# Designing a minibinder against a methyltransferase

The target is a type 11 methyltransferase from Oscillatoriales.

Target sequence: MMNEIFWEIHRDLLRESPGGDEYTRQGFRMLPSLSQRKILDIGCGPGSSTLELARLTDGEITAIDIHQPYLESLKQKAIAEGFGERITCLNQSMSSLNFPPSSFDIIWAEGSIYIMGFETGLKQLKSYLKSGGYMMVSELVWLRDNPPSEVYDFWQADYPAMKNLWELSEIIANCGYEIINQFTLPERGWLNYYNPLEERINHLYRIYQDNQEGLKILDMEKREVEIYREYHEWYGYEFFILHNP

Starting binder: DDDDDIEFLLELLGYPNYRIVGLARNLLVEFAEKRGLPPPMSPEEMRKMTPAELYDAFKEYFDRLR

Predicted complex (target, then binder):
Amino acid sequence: MMNEIFWEIHRDLLRESPGGDEYTRQGFRMLPSLSQRKILDIGCGPGSSTLELARLTDGEITAIDIHQPYLESLKQKAIAEGFGERITCLNQSMSSLNFPPSSFDIIWAEGSIYIMGFETGLKQLKSYLKSGGYMMVSELVWLRDNPPSEVYDFWQADYPAMKNLWELSEIIANCGYEIINQFTLPERGWLNYYNPLEERINHLYRIYQDNQEGLKILDMEKREVEIYREYHEWYGYEFFILHNP
Amino acid sequence: DDDDDIEFLLELLGYPNYRIVGLARNLLVEFAEKRGLPPPMSPEEMRKMTPAELYDAFKEYFDRLR
Repeated sequence: MMNEIFWEIHRDLLRESPGGDEYTRQGFRMLPSLSQRKILDIGCGPGSSTLELARLTDGEITAIDIHQPYLESLKQKAIAEGFGERITCLNQSMSSLNFPPSSFDIIWAEGSIYIMGFETGLKQLKSYLKSGGYMMVSELVWLRDNPPSEVYDFWQADYPAMKNLWELSEIIANCGYEIINQFTLPERGWLNYYNPLEERINHLYRIYQDNQEGLKILDMEKREVEIYREYHEWYGYEFFILHNP
Repeated sequence: DDDDDIEFLLELLGYPNYRIVGLARNLLVEFAEKRGLPPPMSPEEMRKMTPAELYDAFKEYFDRLR
């Protein structure tokens, strides 16, 4: 079945998107140094960013994801690292949150805000963020104008709302945030995801060589890696460190 | 089981990865087409929807067909 093949590709990957502990740390270090912060981590996935945040702060982290097995994995890793009392995992949709207003000092959305929509998410999450609080969001972005049709059409198929840096900056400002810092994820951050993924894909091609449904899924996953290799100068992930005045 | 496959694909619409959400959307459409069902929405409409909106629309669509 498709779900069995999908999970064989993805189940044990350390990451489900480009990134890395170094880049989570880079973003966090751009915030003012304060202790005992309340952090909301939106769309935490398997929790690599959540765990790094817990290493960087003595505060409390609420981690949200709709995929319960990821939250179970994160909880076990948190206990093993001594963070069990500081990380709360909630199986909830980020579009159905019901926190009291101004509950969090920091909201962290590493590669996840697009689930709500970039602008809509910034507006909705602002109500949960304290005045004077901070938000980190990362987003897929066009880095150069007029991308070749192949890479443009590839991303338009899956993320038609994809914008350039100027457009994202305008949206951020119109939502009432100040950008206090930003950086583009370097190639190493992409390879942290693509290298293990490609290794898994290459292995599974041998196993699924007579399974057309499996080959279809493997080809789609491999295509993303190929697009990155050829067109990596045209698009990227931008990390924005935002202040909520 | 068709119900299990639908619930799996719906869950993937909340996945923190653009490509996986796109895959889930395409497979939900393909699921409906292979069974001779009307498409739940147009490709143009889908391109304007967030993953959260797609989840709600597909869930309502498949729930109505039970």

All structures here are computer models, and every binding outcome is a prediction drawn from them, not a measurement.

## Step 1: D5E and L27V

Problem: What follows from lengthening an acid in binder helix 1 and shortening a leucine in helix 2?

Solution: Predicted binding is unchanged, so the starting design remains the baseline. E5 hydrogen-bonds to the backbone of target M2, while V27 gives up the leucine's contact with that residue. The effects may be small or may cancel.

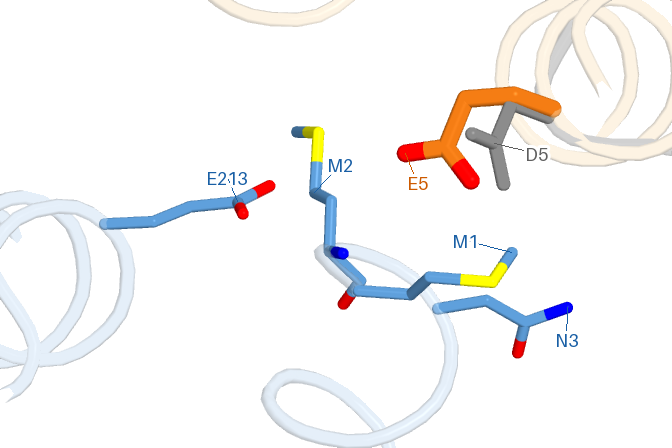
D5E near target M1, M2 and N3, with the old side chain gray, the new one orange and target residues blue. The close-ups each come from a single predicted structure, whose polar contacts are dashed; the text counts only contacts that most of the models share.

## Step 2: Y15H and N17R

Problem: How does the binder's first loop fare with histidine and arginine?

Solution: Predicted affinity rises, and both mutations enter the baseline. H15 loses the tyrosine's contacts with target F6, W7 and Y70 but keeps its backbone hydrogen bond to target Y114. R17 trades the asparagine's hydrogen bonds for contact with target Y193 and Y237 and a salt bridge to target E224. Its reach and charge plausibly help, though the mutations are not tested separately.

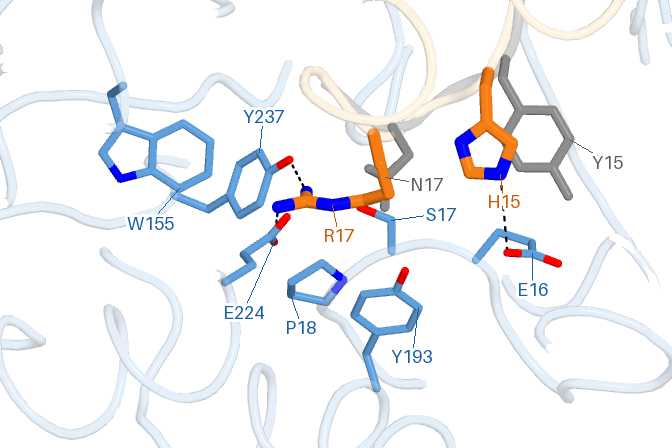
N17R and Y15H with target E16, Y193, E224 and Y237.

## Step 3: E11D and L12V

Problem: What happens when neighboring side chains in helix 1 are shortened?

Solution: The design ranks far lower and is dropped. D11 loses the hydrogen bond to target H67, and V12 only grazes target F6, which the leucine rested against. Both replacements also favor helices less, a possible further cost.

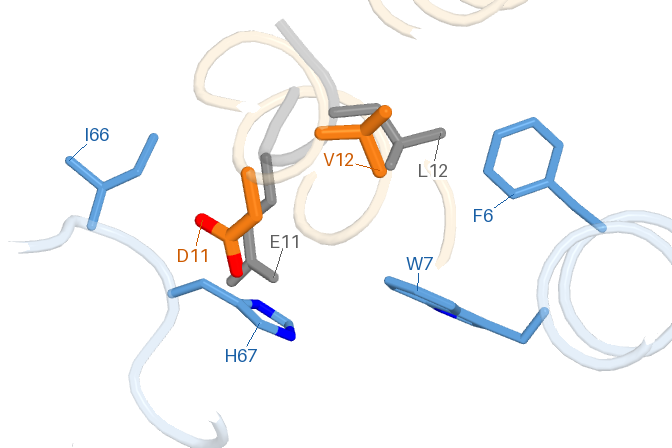
E11D and L12V near target F6, W7, I66 and H67.

## Step 4: F8L and A52S

Problem: What do leucine in helix 1 and serine in helix 4 do?

Solution: Predicted binding is reduced, so the baseline stays. L8 still meets target N3 but loses the phenylalanine's contacts with target F6 and W7. S52 exchanges nonpolar contact with target I115 for another hydrogen bond to its backbone. Either loss of packing could be responsible.

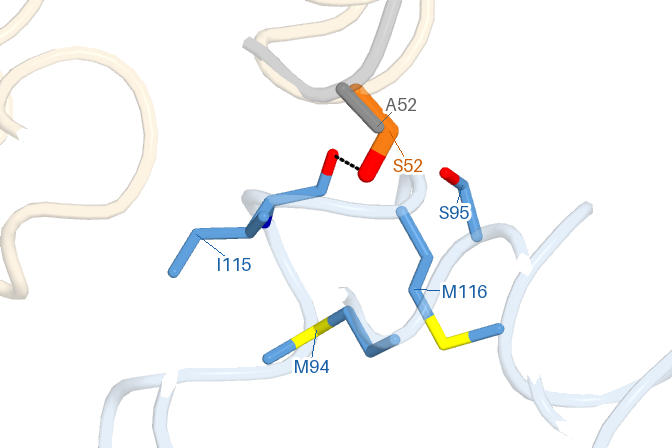
A52S beside target I115 and M116.

## Step 5: Y18W and R47K

Problem: How do a larger ring in helix 2 and lysine in helix 3 compare?

Solution: The pair is computed to be unfavorable and is discarded. W18 stays against target Y114, L140 and Y159 but loses contact with target W155 and Y237, along with the tyrosine's hydrogen bonds. K47 loses a hydrogen bond to the backbone of target Q156 and hardly reaches target P160.

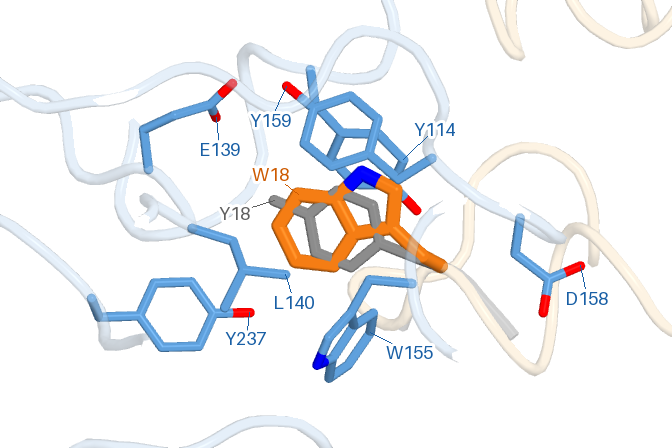
Y18W among target Y114, E139, L140, W155 and Y159.

## Step 6: H15V and A52Y

Problem: What comes of valine in the first loop and tyrosine in helix 4?

Solution: Predicted affinity falls sharply, and neither is kept. The binder cannot be placed reliably, so its new contacts are unknown. The original residues made backbone hydrogen bonds to target Y114 and I115, which branching or bulk might disturb.

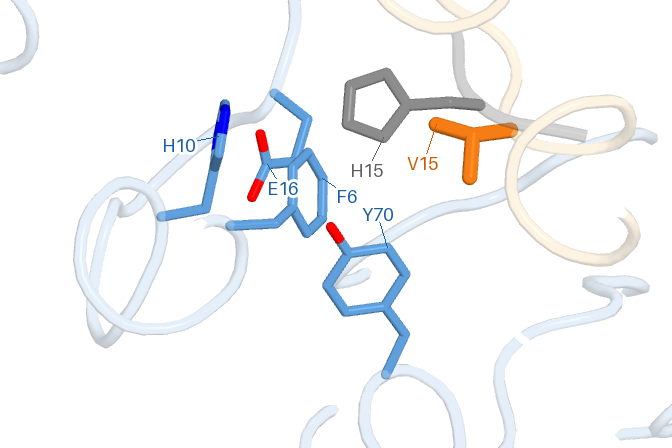
H15V with target F6, H10, E16 and Y70.

## Step 7: Y18P and L23F

Problem: How does helix 2 respond to proline and phenylalanine?

Solution: Predicted binding is greatly improved, making this the baseline. Binder P18 gives up the tyrosine's hydrogen bonds yet still nestles against target Y114, W155 and Y159, and proline often suits the start of a helix. F23 extends the leucine's contact with target M220 to K216 and I217. Broader nonpolar coverage is a plausible contributor.

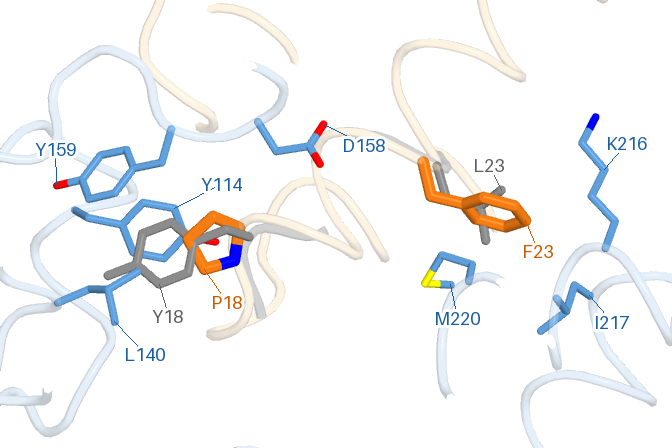
Y18P and L23F with target Y114, Y159, K216, I217 and M220.

## Step 8: F23D and P51M

Problem: What if helix 2 takes an aspartate and helix 4 a methionine?

Solution: The pair is predicted to be strongly deleterious and is rejected. No trustworthy binding arrangement emerges. Aspartate would put a charge against nonpolar target I217 and M220, while methionine replaces a rigid proline beside target Y114 and I115.

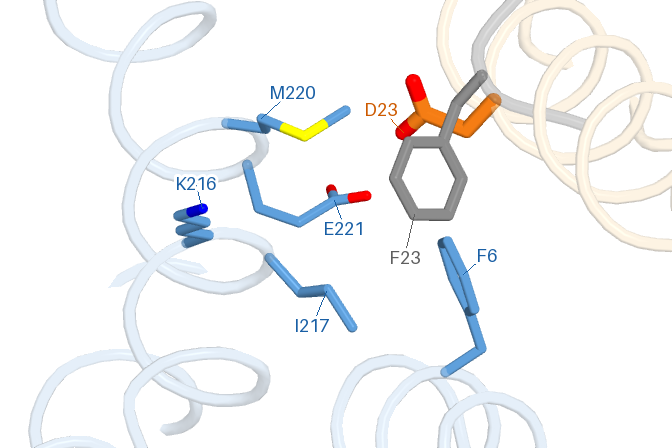
F23D with target K216, I217 and M220.

## Step 9: R17Y and P51M

Problem: How does the same methionine fare alongside a loop tyrosine?

Solution: This design also ranks far lower, leaving the baseline in place. Y17 adds contacts, including target W155 and Y237, but replaces the salt bridge to target E224 with a hydrogen bond. M51 retains contact with target Y114 and I115. Lost charge or lost proline rigidity may outweigh the added packing.

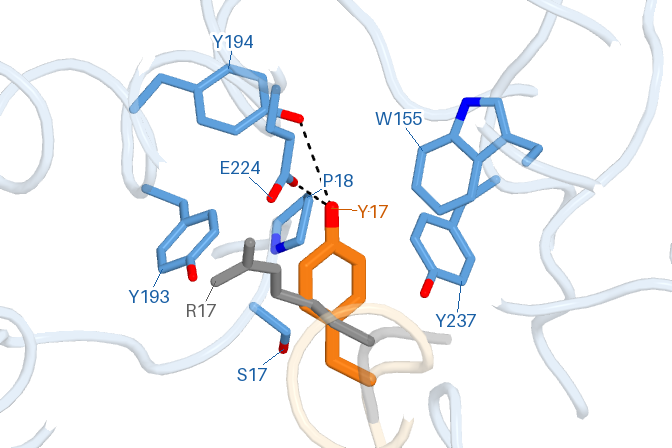
R17Y among target W155, Y193, Y194, E224 and Y237.

## Step 10: G14V and L27E

Problem: What do valine at the end of helix 1 and glutamate in helix 2 bring?

Solution: The pair is computed to be favorable and joins the baseline. V14 lies against target I66 and I115, where glycine offers almost no surface. E27 preserves contact with target M2 and adds a salt bridge to target K216. Both suit their surroundings, so either may contribute.

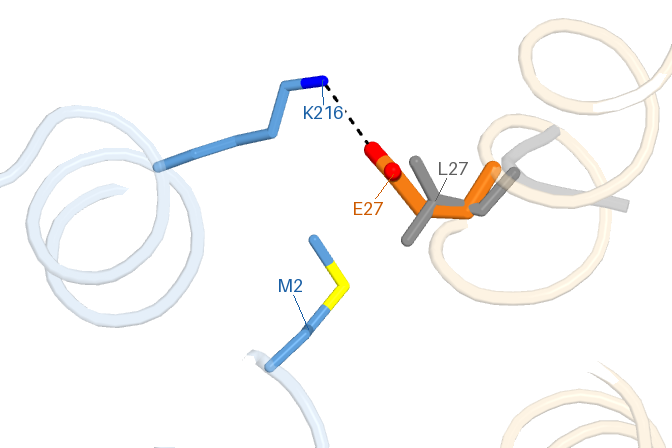
L27E beside target M2 and K216.

## Step 11: G22N and R25Y

Problem: How do asparagine and tyrosine fare midway along helix 2?

Solution: Predicted affinity falls, and the baseline holds. N22 gains a hydrogen bond to target D158, but Y25 loses the arginine's salt bridge to D158 and hydrogen bond to the backbone of target A157. The neutral replacement bond may be insufficient compensation.

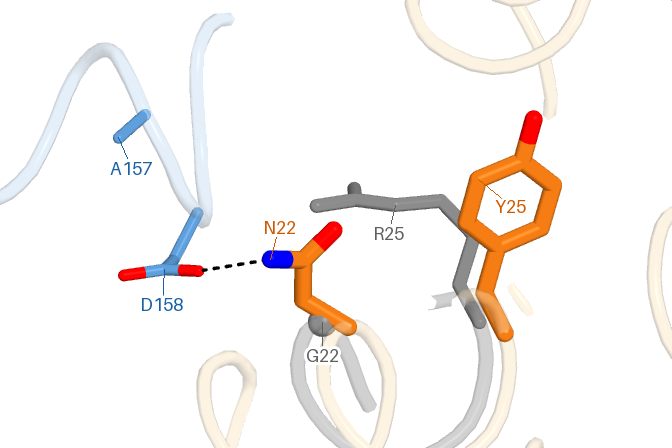
G22N and R25Y near target A157 and D158.

## Step 12: F23I and T50W

Problem: What results from isoleucine in helix 2 and tryptophan just before helix 4?

Solution: The design ranks lower and is set aside. I23 keeps target M2 and M220 but no longer reaches K216 or I217. W50 spreads beyond target M116 to G117, Y159 and A161, so extra contact alone does not ensure a better prediction.

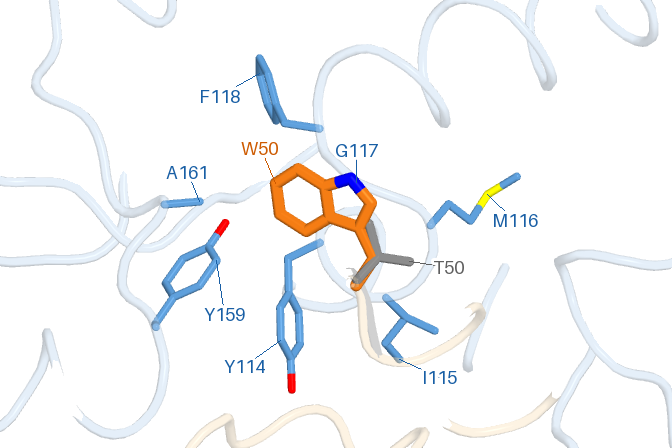
T50W with target M116, G117, Y159 and A161.

## Step 13: E11R and N26D

Problem: What happens when helix 1 reverses a charge and helix 2 gains one?

Solution: The pair is predicted to be neutral and is not adopted. Position 26 makes no lasting contact in either form. R11 loses the hydrogen bond to target H67, suggesting that this bond alone does not explain step 3.

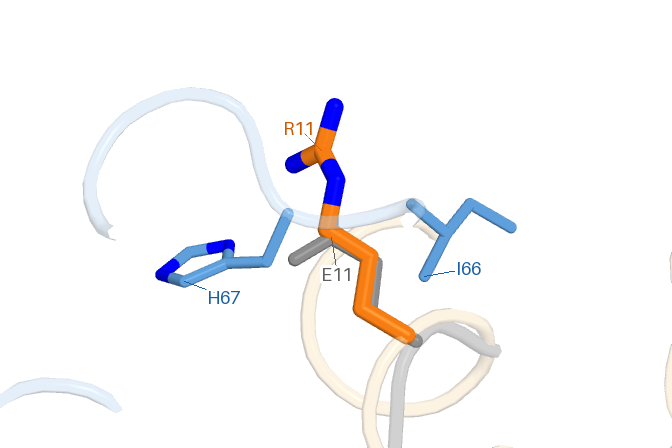
E11R near target I66 and H67.

## Step 14: F23Y and P51A

Problem: What do an added hydroxyl in helix 2 and alanine in helix 4 change?

Solution: Predicted binding is reduced, and neither carries forward. Y23 retains target I217 and M220 but loses M2 and K216, perhaps shifting to accommodate its hydroxyl. A51 keeps target I115 but loses Y114.

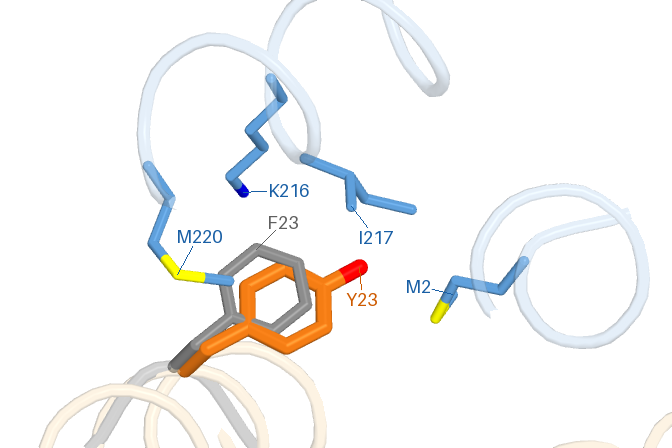
F23Y with target M2, K216, I217 and M220.

## Step 15: R19E and D56S

Problem: How do a charge reversal in helix 2 and serine in helix 4 play out?

Solution: Predicted affinity holds about level, so the baseline stays. E19 loses the salt bridge to target D158 and approaches the like charge of target E224, while keeping target F154 and adding M220. S56 loses only a glancing contact with target S95. The contacts do not clearly explain this tolerance.

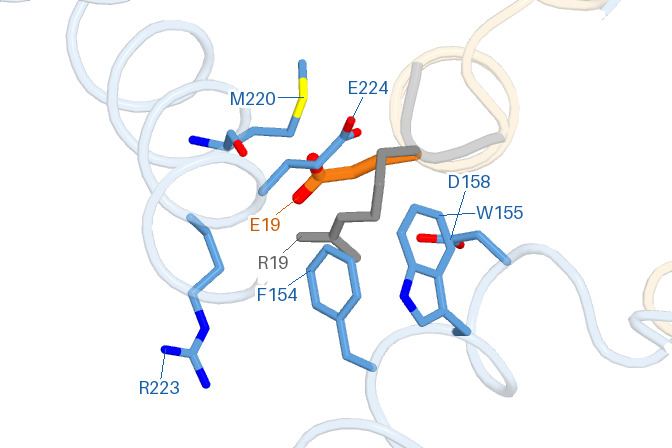
R19E among target F154, D158, M220 and E224.

## Step 16: L9P and F23L

Problem: What follows from proline in helix 1 and a return to leucine at position 23?

Solution: The pair is computed to be highly unfavorable and is dropped. L23 retains only target M220. P9 touches target N3, but neighboring binder F8 loses target M2, N3 and F6, consistent with proline distorting the helix.

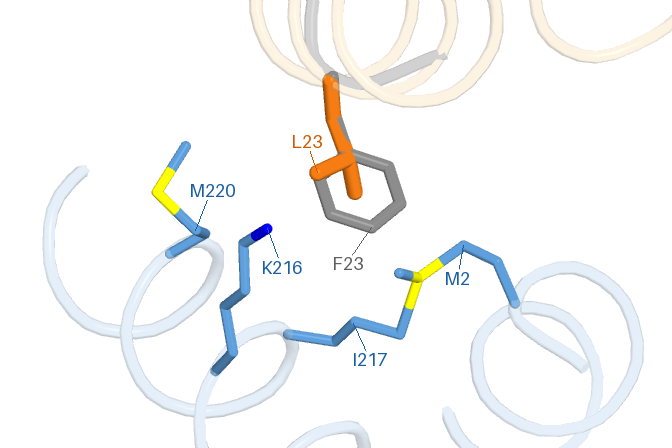
F23L with target M2, K216, I217 and M220.

## Step 17: D5E and R17F

Problem: How does glutamate in helix 1 combine with a loop phenylalanine?

Solution: Predicted affinity falls steeply, and the baseline stands. E5 merely brushes the target's N terminus. F17 meets target W155 and Y237 but loses the salt bridges to target E221 and E224 and the hydrogen bond to target Y193. Since D5E belonged to a neutral pair in step 1, R17F is the likelier cause.

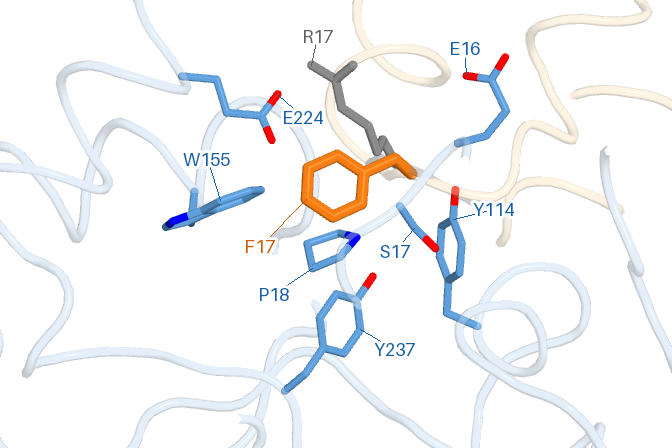
R17F among target Y114, W155, E224 and Y237.

## Step 18: F8M and E30D

Problem: What do methionine in helix 1 and a shorter acid in helix 2 do?

Solution: Predicted binding is unchanged, and neither is adopted. M8 preserves the phenylalanine's contacts with target M2, N3, F6 and W7. D30 loses the salt bridge to target K216, which may matter little while binder E27 also pairs with it.

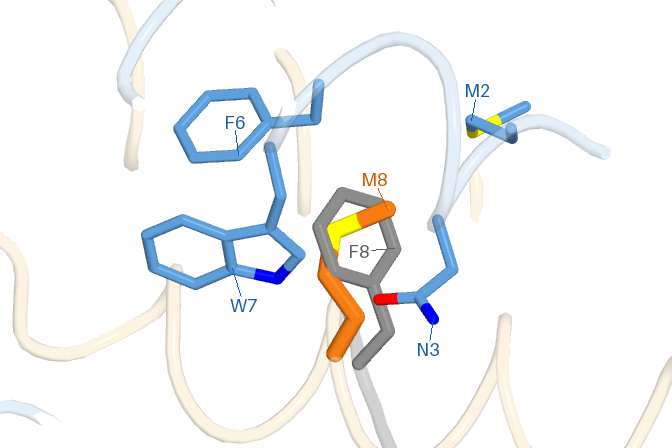
F8M against target M2, N3, F6 and W7.

## What the target wants

The best design comes from step 10. It carries G14V, Y15H, N17R, Y18P, L23F and L27E and ranks far higher than the start.

Final binder: DDDDDIEFLLELLVHPRPRIVGFARNELVEFAEKRGLPPPMSPEEMRKMTPAELYDAFKEYFDRLR

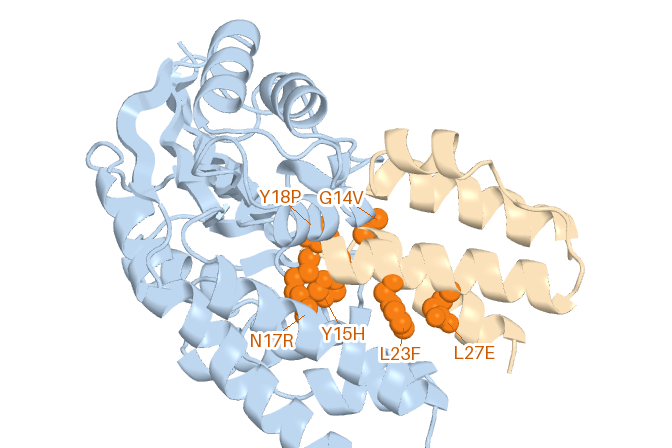
The final complex, with the target pale blue, the binder pale orange and side chains that differ from the start as orange spheres.

Because the mutations come in pairs, individual preferences are inferences. The predictions favor phenylalanine at binder position 23, covering target M2, K216, I217 and M220, and phenylalanine or methionine at 8, reaching target F6 and W7. They also favor leucine at 12 beside target F6, valine at 14 against target I66 and I115, and proline at 18 among the target's aromatic rings. Binder H15, P51 and A52 hold the target's Y114–I115 segment through backbone hydrogen bonds and compact packing.

The favored charges are arginine at binder 17 for target E221 and E224, arginine at 25 for target D158, and glutamate at 27 for target K216. Binder positions 11, 19 and 30 appear more forgiving.

The predictions argue against aromatics at 17, smaller or more polar residues at 23, proline within helix 1, and bulk at 51 or 52.